Mutating a nanobody against a Burkholderiaceae membrane protein

The target, a membrane protein from Burkholderiaceae (possibly just one domain of it): MPLRSLLRRAANCALAGAIGLAAAPAFARPGIDGVRFDPARTVRYQCDEGKQLTVRYFNSTDNQIAILRLDGKPLLFVSVLTGSGARYAHGAHLWITKGDEGMLEDLTKGENAPPVYANCRAVK

The starting nanobody, with both chains numbered sequentially and no antibody scheme applied: QVQLVESGGGLVQAGGSLRLSCTASGYNISDDTMAWYRQAPGKERELVAAIIGDDYRVYADSVKGRFTISRDNTKNTVSLQMDSLKPEDTAVYYCNARGDFRGSPAQYKFWGQGTQVTVSS

The two are predicted to dock like this:
């Protein structure tokens, strides 16, 4: 149940914040054991073979995570060090981005297997 | 030209240990995902361990607690310490670099030639 209260959403628009409802305590940022994140940044990607992937990025001062829905299940990916772009891992899955491009790899796949989501590009 | 060269394989008794090393030339591993895969006769190549970035490590369930992957960026080397070896660990072990985000990942996967590990009962 931990993160459900983050509800709603409304990212940018909410900045007008006028109304909301407010209150959900706008001050109740999502958090885990003292790590508090800014509101999620949601990016939708269009990938090869007609696949689409929605990624929600959460950042704090020292922490970065991404939530990806794979097969209907939200999975938490943690940021890992990379030379350029960004890289996030969950188990043997690796979400790699640079600019508005991305790909999802599964390290358990054999030699020459294509990415699970290939040639992803962020859409408006 | 990228080369990955494995070493440290050999014959060992069950319960023993080996340390595999993979040294890269023509390629800087510090920015990459490095992994060890293995292939036993008649089986598909399978992931054994991967190190992603500096400190994110992934292990196959069959080797957790027994194998440790590590990276030494100053020597451009990734290693696999294998303890408590079992006969089912017998395989050719391959070092792999998965490449950075530059087009198709398959175009940037590099493999070593493999090193044989044989664990006798």
């Amino acid at each position: 149940m931990p993160l459900r209260s983050l509800l709603r959403r409304a990212a940018n628009c909410a900045l007008a914040g006028a109304i909301g409802l407010a209150a959900a305590p706008a001050f109740a940022r999502p958090g885990i054991d003292g790590v508090r994140f800014d509101p999620a940044r949601t990016v939708r990607y269009q990938c090869d073979e007609g696949k689409q992937l929605t990624v929600r990025y959460f950042n704090s001062t020292d922490n970065q995570i991404a939530i990806l829905r794979l097969d209907g299940k939200p999975l938490l990916f943690v940021s890992v060090l990379t030379g350029s772009g960004a890289r996030y891992a969950h188990g043997a899955h690796l979400w790699i981005t640079k600019g508005d491009e991305g790909m999802l790899e599964d390290l358990t796949k054999g030699e020459n297997a294509p990415p699970v989501y290939a040639n992803c590009r962020a859409v408006k | 030209q990228v080369q990955l060269v494995e070493s440290g394989g050999g014959l060992v008794q069950a319960g023993g240990s080996l340390r595999l090393s993979c040294t890269a030339s023509g390629y800087n591993i510090s920015d990459d995902t490095m992994a060890w895969y293995r292939q036993a006769p008649g089986k598909e190549r399978e992931l054994v361990a991967a190190i992603i970035g500096d400190d994110y490590r992934v292990y196959a369930d069959s080797v957790k607690g027994r194998f440790t992957i590590s990276r030494d960026n100053t020597k451009n080397t990734v290693s696999l310490q294998m303890d408590s070896l079992k006969p089912e660990d017998t395989a050719v072990y391959y070092c792999n670099a998965r490449g950075d985000f530059r087009g198709s990942p398959a175009q940037y996967k590099f493999w070593g030639q493999g090193t044989q590990v044989t664990v006798s009962s």

Every structure and outcome here is a computer prediction, and none comes from a lab measurement.

The V58F mutation, in the nanobody's CDR2, leaves computed binding about where it was. Valine rests against the target's loop residues G91 and A92, and phenylalanine touches the same pair. The larger ring fits but finds no new partner, and the starting design remains the current lead.

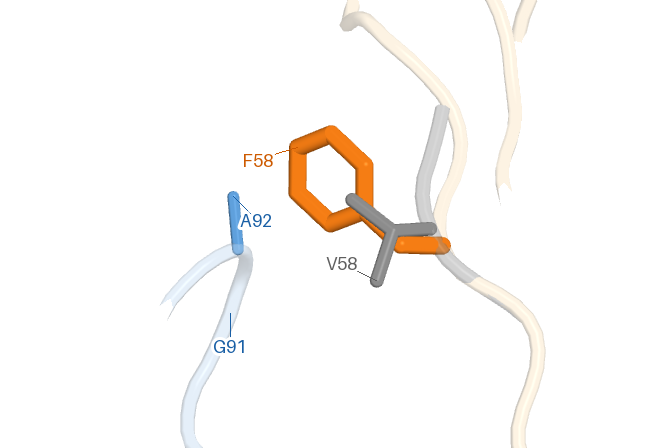
V58F beside the target's G91 and A92, with the old side chain gray, the new one orange and target residues blue. Dashes in these pictures mark polar contacts in a single prediction; the text goes by what most predictions agree on, which may be fewer bonds.

With K109→W in CDR3, computed binding drops sharply. The nanobody's lysine only grazes the target's N112 and A113, yet the tryptophan mutant cannot be placed on the target with confidence. Such light contacts don't explain the loss, though trading a flexible cation for a bulky ring may be costly near the target's acidic E105.

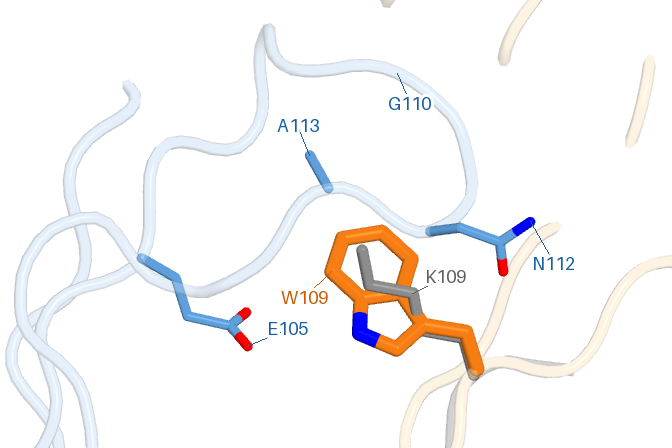
K109→W laid onto the earlier design's pose, with the target's E105, G110, N112 and A113.

Changing I52 to leucine in CDR2 is expected to reduce affinity. Isoleucine sits against a hydrophobic cluster made of the target's V80, L94 and L107, while the mutant has no reliable pose. The two side chains are the same size and similarly greasy, so the cluster probably cares about where the chain branches.

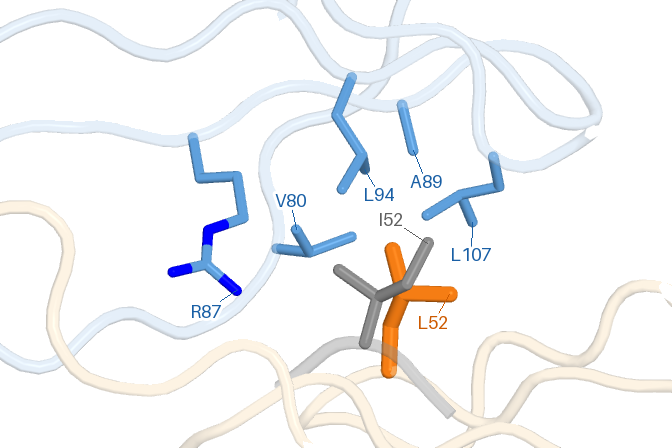
I52→L among the target's V80, R87, A89, L94 and L107.

Y56→M, also in CDR2, is predicted to be tolerated, with no real gain or loss. Tyrosine covers the target's V78, V80 and A89 and hydrogen bonds to the backbone of G91. Methionine keeps only the A89 contact. A new hydrogen bond from the nanobody's D100 to the target's S84 may make up some of the difference. The mutation is not kept.

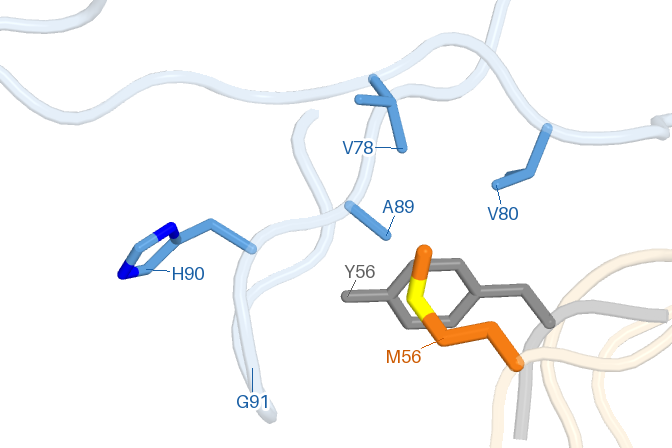
Y56→M with the target's V78, V80, A89, H90 and G91.

Computed binding goes down with R98→E in CDR3. Arginine forms a salt bridge with the target's E105 and lies against L107, and the glutamate mutant yields no dependable complex. Reversing the charge would put two acids side by side, a likely source of repulsion.

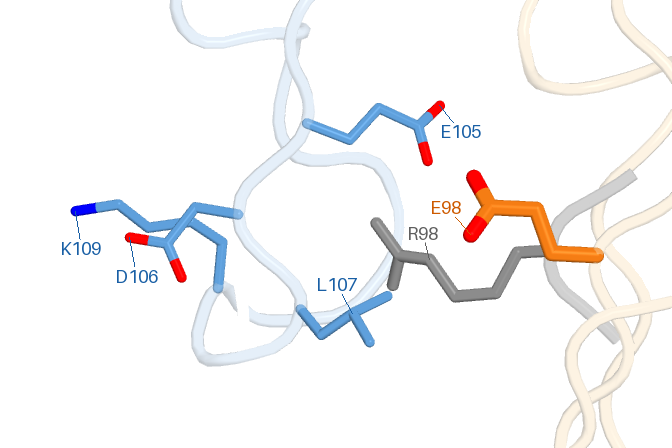
R98→E near the target's E105, D106, L107 and K109.

In CDR1, T33→K is predicted to be severely damaging. The small threonine tucks against the target's L94 and L107, whereas lysine leaves the pose uncertain. A long, charged side chain is probably a poor match for those leucines, and the target's positive R87 is close by too.

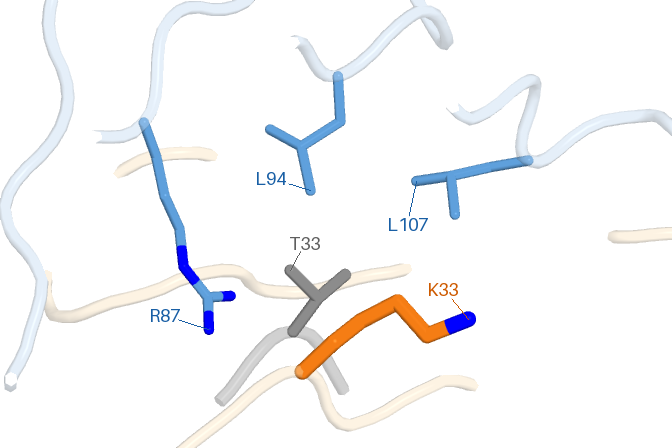
T33→K with the target's R87, L94 and L107.

D31→T in CDR1 is expected to enhance affinity greatly. Aspartate touches only the target's G83. Threonine nestles against L81 and T82 and hydrogen bonds to the backbone of G83, while its own backbone bonds to R87. Farther away, the nanobody's Y108 picks up the target's M103 and E105. Threonine offers both a methyl group and a hydrogen bond donor, which seems to suit this loop better than a carboxylate does. This mutant becomes the current lead.

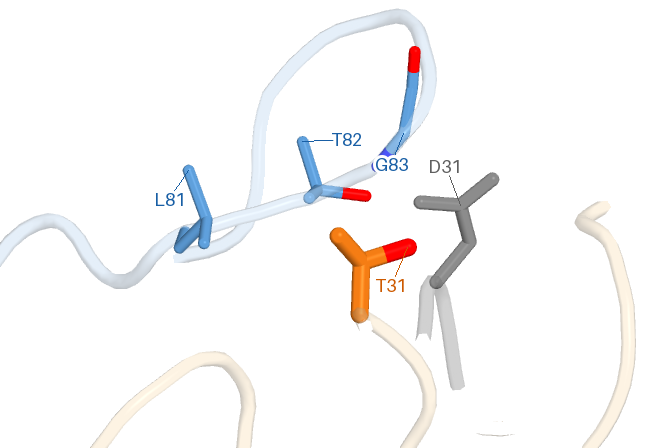
D31→T beside the target's L81, T82 and G83.

Computed binding barely moves with F101→W in CDR3. Phenylalanine lies across the target's strand residues I96, K98, E101 and G102. Tryptophan keeps all four and adds M103, and the nanobody's D100 gains a hydrogen bond to the backbone of the target's G83. There is apparently room for a larger ring but little reward, so the current lead stands.

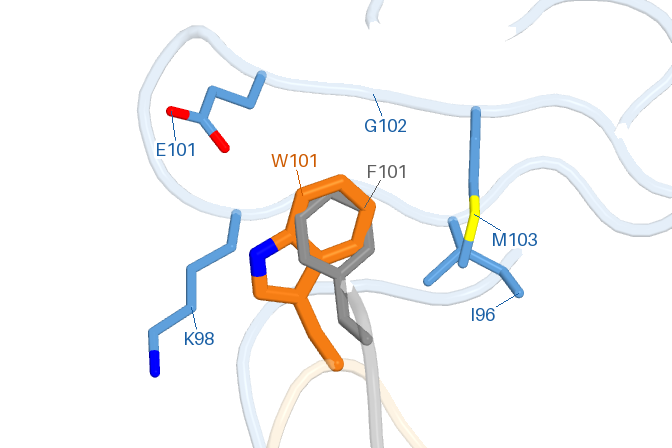
F101→W with the target's I96, K98, E101, G102 and M103.

Together, R98→H and R102→K in CDR3 are predicted to be damaging. Histidine still touches the target's L107 but loses arginine's salt bridge to E105, which the nanobody's K109 takes up instead. At position 102, a faint brush with the target's E101 and M103 disappears, and the nanobody's D54 also lets go of the target's L81. Replacing R98 is a plausible cause, given the glutamate result, but the two mutations cannot be separated.

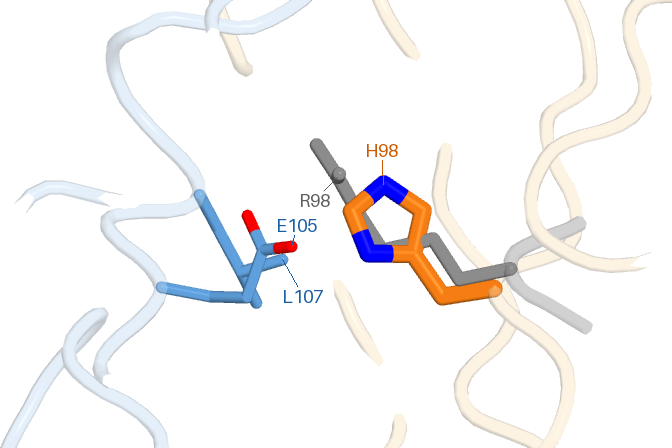
R98→H with the target's E105 and L107.

Computed binding goes up with F101→Y. The ring gives up phenylalanine's packing on the target's strands, and residue 101 instead makes a backbone hydrogen bond to the target's K98. CDR3 appears to resettle: its S104 also bonds to K98 through the backbone, and its P105 meets the target's I96 and E101, while its Y108 leaves M103 and E105. The gain may come from this new arrangement, since the added hydroxyl has no evident partner. Y101 joins T31 in the current lead.

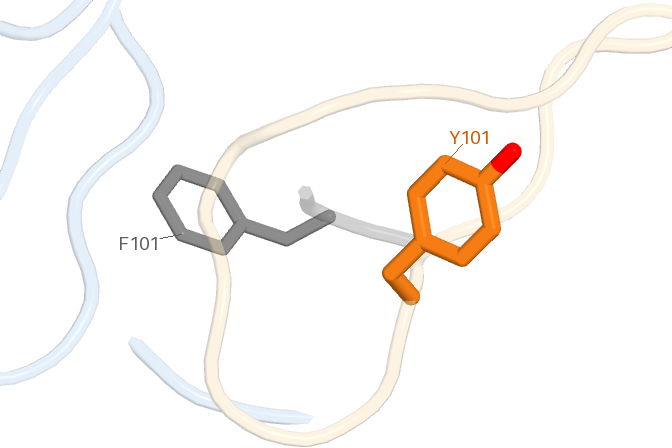
F101→Y with the old nanobody laid onto the new pose, and no target residue close enough to draw.

Pairing Y56→N in CDR2 with K109→L in CDR3 is expected to reduce affinity substantially. In the current lead, Y56 covers the target's V78, V80 and A89 and bonds to G91, while the nanobody's K109 forms a salt bridge with the target's E105. The double mutant has no trustworthy pose. Asparagine offers little hydrophobic surface and leucine has no charge, so either could be responsible.

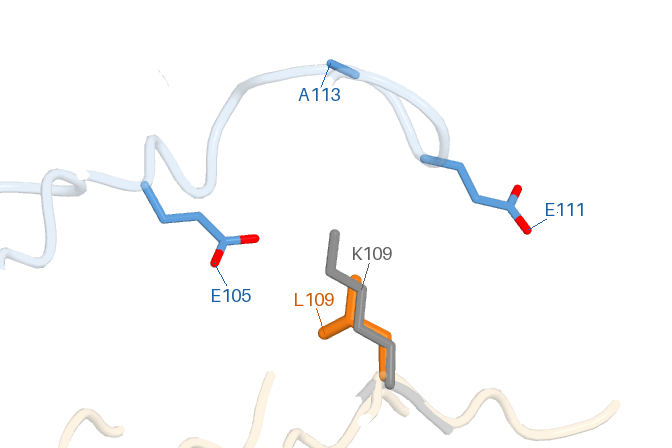
K109→L laid onto the earlier design's pose, with the target's E105, E111 and A113.

G53→D in CDR2 lowers computed binding. Glycine hardly reaches the target's L81 and R87, whereas aspartate presses against V80 and L81 and hydrogen bonds to the L81 backbone. Other contacts form too, but the nanobody's V58 loses the target's G91 and A92, and its S104 loses K98. Making room for a side chain here may shift the nanobody at a greater cost than the new contacts repay.

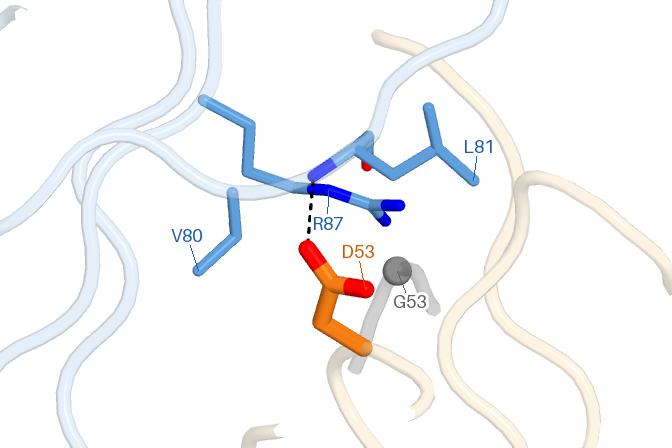
G53→D beside the target's V80, L81 and R87.

The combination of T31→V in CDR1 and D100→G in CDR3 is predicted to be very damaging. Valine touches the target's T82 and G83 but lacks threonine's contact with L81 and backbone bond to R87. Glycine gives up aspartate's contact with the target's K98, and the nanobody's S104 and P105 lose their hold on K98, I96 and E101. Removing a hydroxyl from CDR1 and making CDR3 more flexible could both contribute.

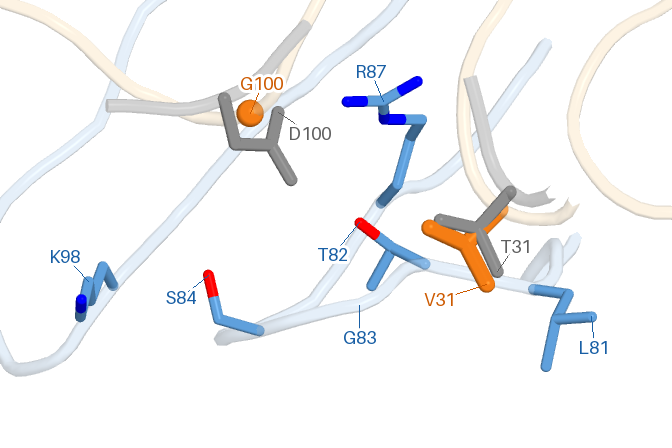
T31→V and D100→G with the target's L81, T82, G83, S84, R87 and K98.

Predicted affinity falls with G103→D in CDR3. Glycine sits at the fringe of the target's K98 and E101, and aspartate finds no lasting partner. The nanobody's D100 gains contacts with the target's G83 and R87, but S104 and P105 lose theirs with K98, I96 and E101. The loop may need glycine's flexibility, or the new acid may be repelled by E101.

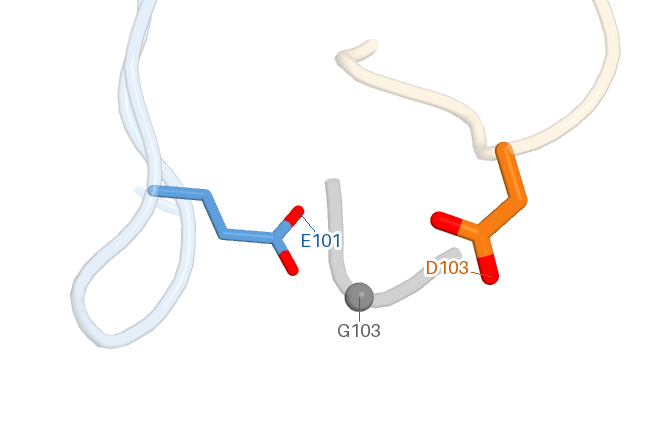
G103→D near the target's E101, with the old nanobody laid onto the new pose.

Next door, S104→W is expected to reduce affinity. Serine makes a backbone hydrogen bond to the target's K98. Tryptophan spreads over I96, T97, K98, E101, G102 and M103 and hydrogen bonds to E101, while the nanobody's P105 loses I96, E101 and G102. The ring seems to displace its neighbor, so much of its impressive footprint is surface the nanobody already covered.

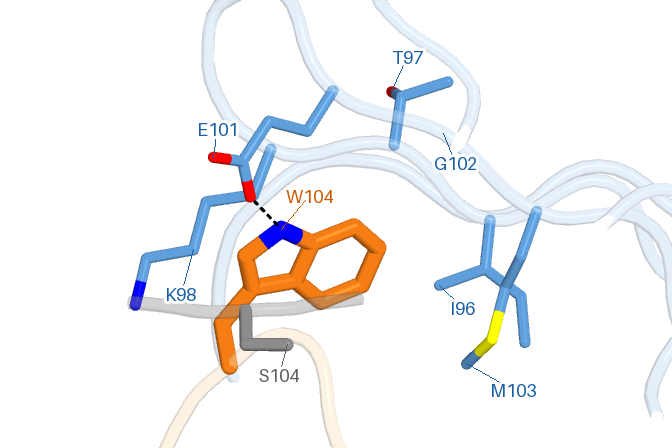
S104→W with the target's I96, T97, K98, E101, G102 and M103.

Computed binding goes down steeply with K109→N in CDR3. Lysine's salt bridge to the target's E105 is lost, and the shorter, neutral asparagine makes no stable contact. The nanobody's S104 and P105 also slip from their sites. Every mutant lacking this lysine has done badly, which suggests that its charge or reach matters, even though the starting model showed no bridge there.

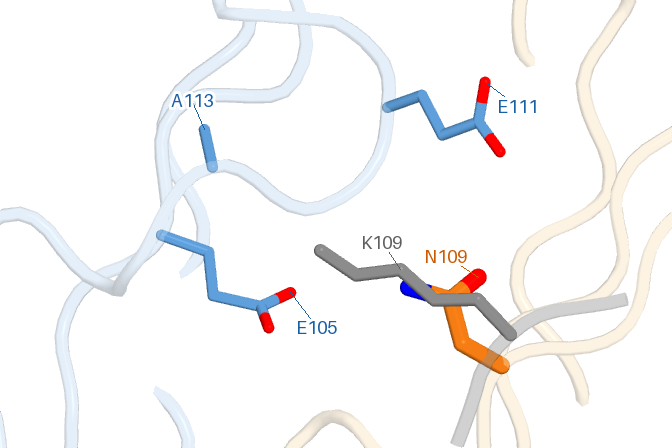
K109→N with the target's E105, E111 and A113.

T33→S in CDR1 combined with S104→D in CDR3 is expected to weaken affinity considerably. Serine preserves threonine's hydrogen bond to the target's R87 but, lacking the methyl group, loses L94 and L107. Aspartate at 104 drops the backbone bond to the target's K98 and gains nothing steady. The nanobody's T31 loses its bond to R87 as well. Poorer hydrophobic packing and an added acid near the target's E101 are both reasonable suspects.

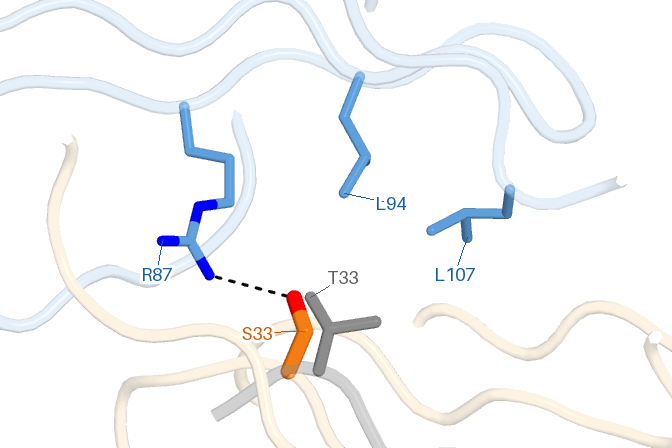
T33→S with the target's R87, L94 and L107.

Making D32→A and T33→V together in CDR1 is predicted to be advantageous. Aspartate only skims the target's R87, and alanine has no steady contact. Valine trades threonine's hydrogen bond to R87 for packing against it and keeps L94 and L107. The nanobody's T31 and D100 both close in on the target's G83, although S104 loses its bond to K98. A nonpolar group of threonine's shape plausibly suits the leucines, but removing the acid at 32 may also help. Both mutations are carried forward.

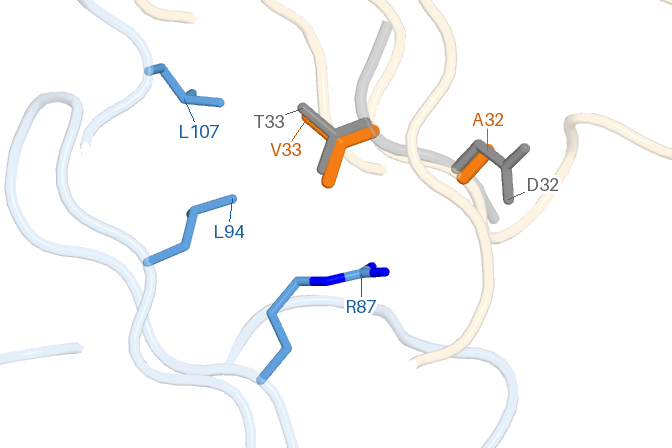
T33→V and D32→A with the target's R87, L94 and L107.

That mutant is the best design overall, carrying D31→T, D32→A, T33→V and F101→Y. Its computed binding is far above that of the start, and its interface is modelled with confidence.

Its sequence: QVQLVESGGGLVQAGGSLRLSCTASGYNISTAVMAWYRQAPGKERELVAAIIGDDYRVYADSVKGRFTISRDNTKNTVSLQMDSLKPEDTAVYYCNARGDYRGSPAQYKFWGQGTQVTVSS

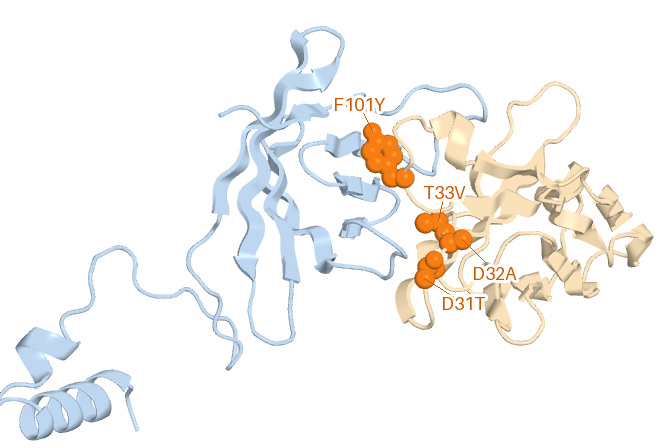
The whole final complex, with the target pale blue, the nanobody pale orange and the side chains that differ from the start as orange spheres.

The predictions favor a binder that covers the target's hydrophobic V80, L94 and L107 with compact, beta-branched side chains, here V33 and I52. They favor threonine at 31, against the target's L81 to G83 loop, and backbone hydrogen bonds from positions 31 and 99 to the target's R87. In CDR3, tyrosine is the best of the aromatics tried at 101, ending up against the target's I96, K98 and M103. Arginine at 98 and lysine at 109 are both favored near the target's E105, with the lysine making the salt bridge in the final model.

Around this core, the nanobody's Y56 and V58 cover the target's V78, V80, A89, G91 and A92, and tolerate methionine and phenylalanine respectively. The unchanged framework adds Y37 and L47 at the target's L107, and R45 and W111 at its E111.

The predictions argue against lysine at 33, leucine at 52, an acid at 98, replacing the lysine at 109, aspartate in place of the glycines at 53 and 103, and tryptophan at 104. On this target, extra contacts at one position appear to be worth little when they cost the neighbors theirs.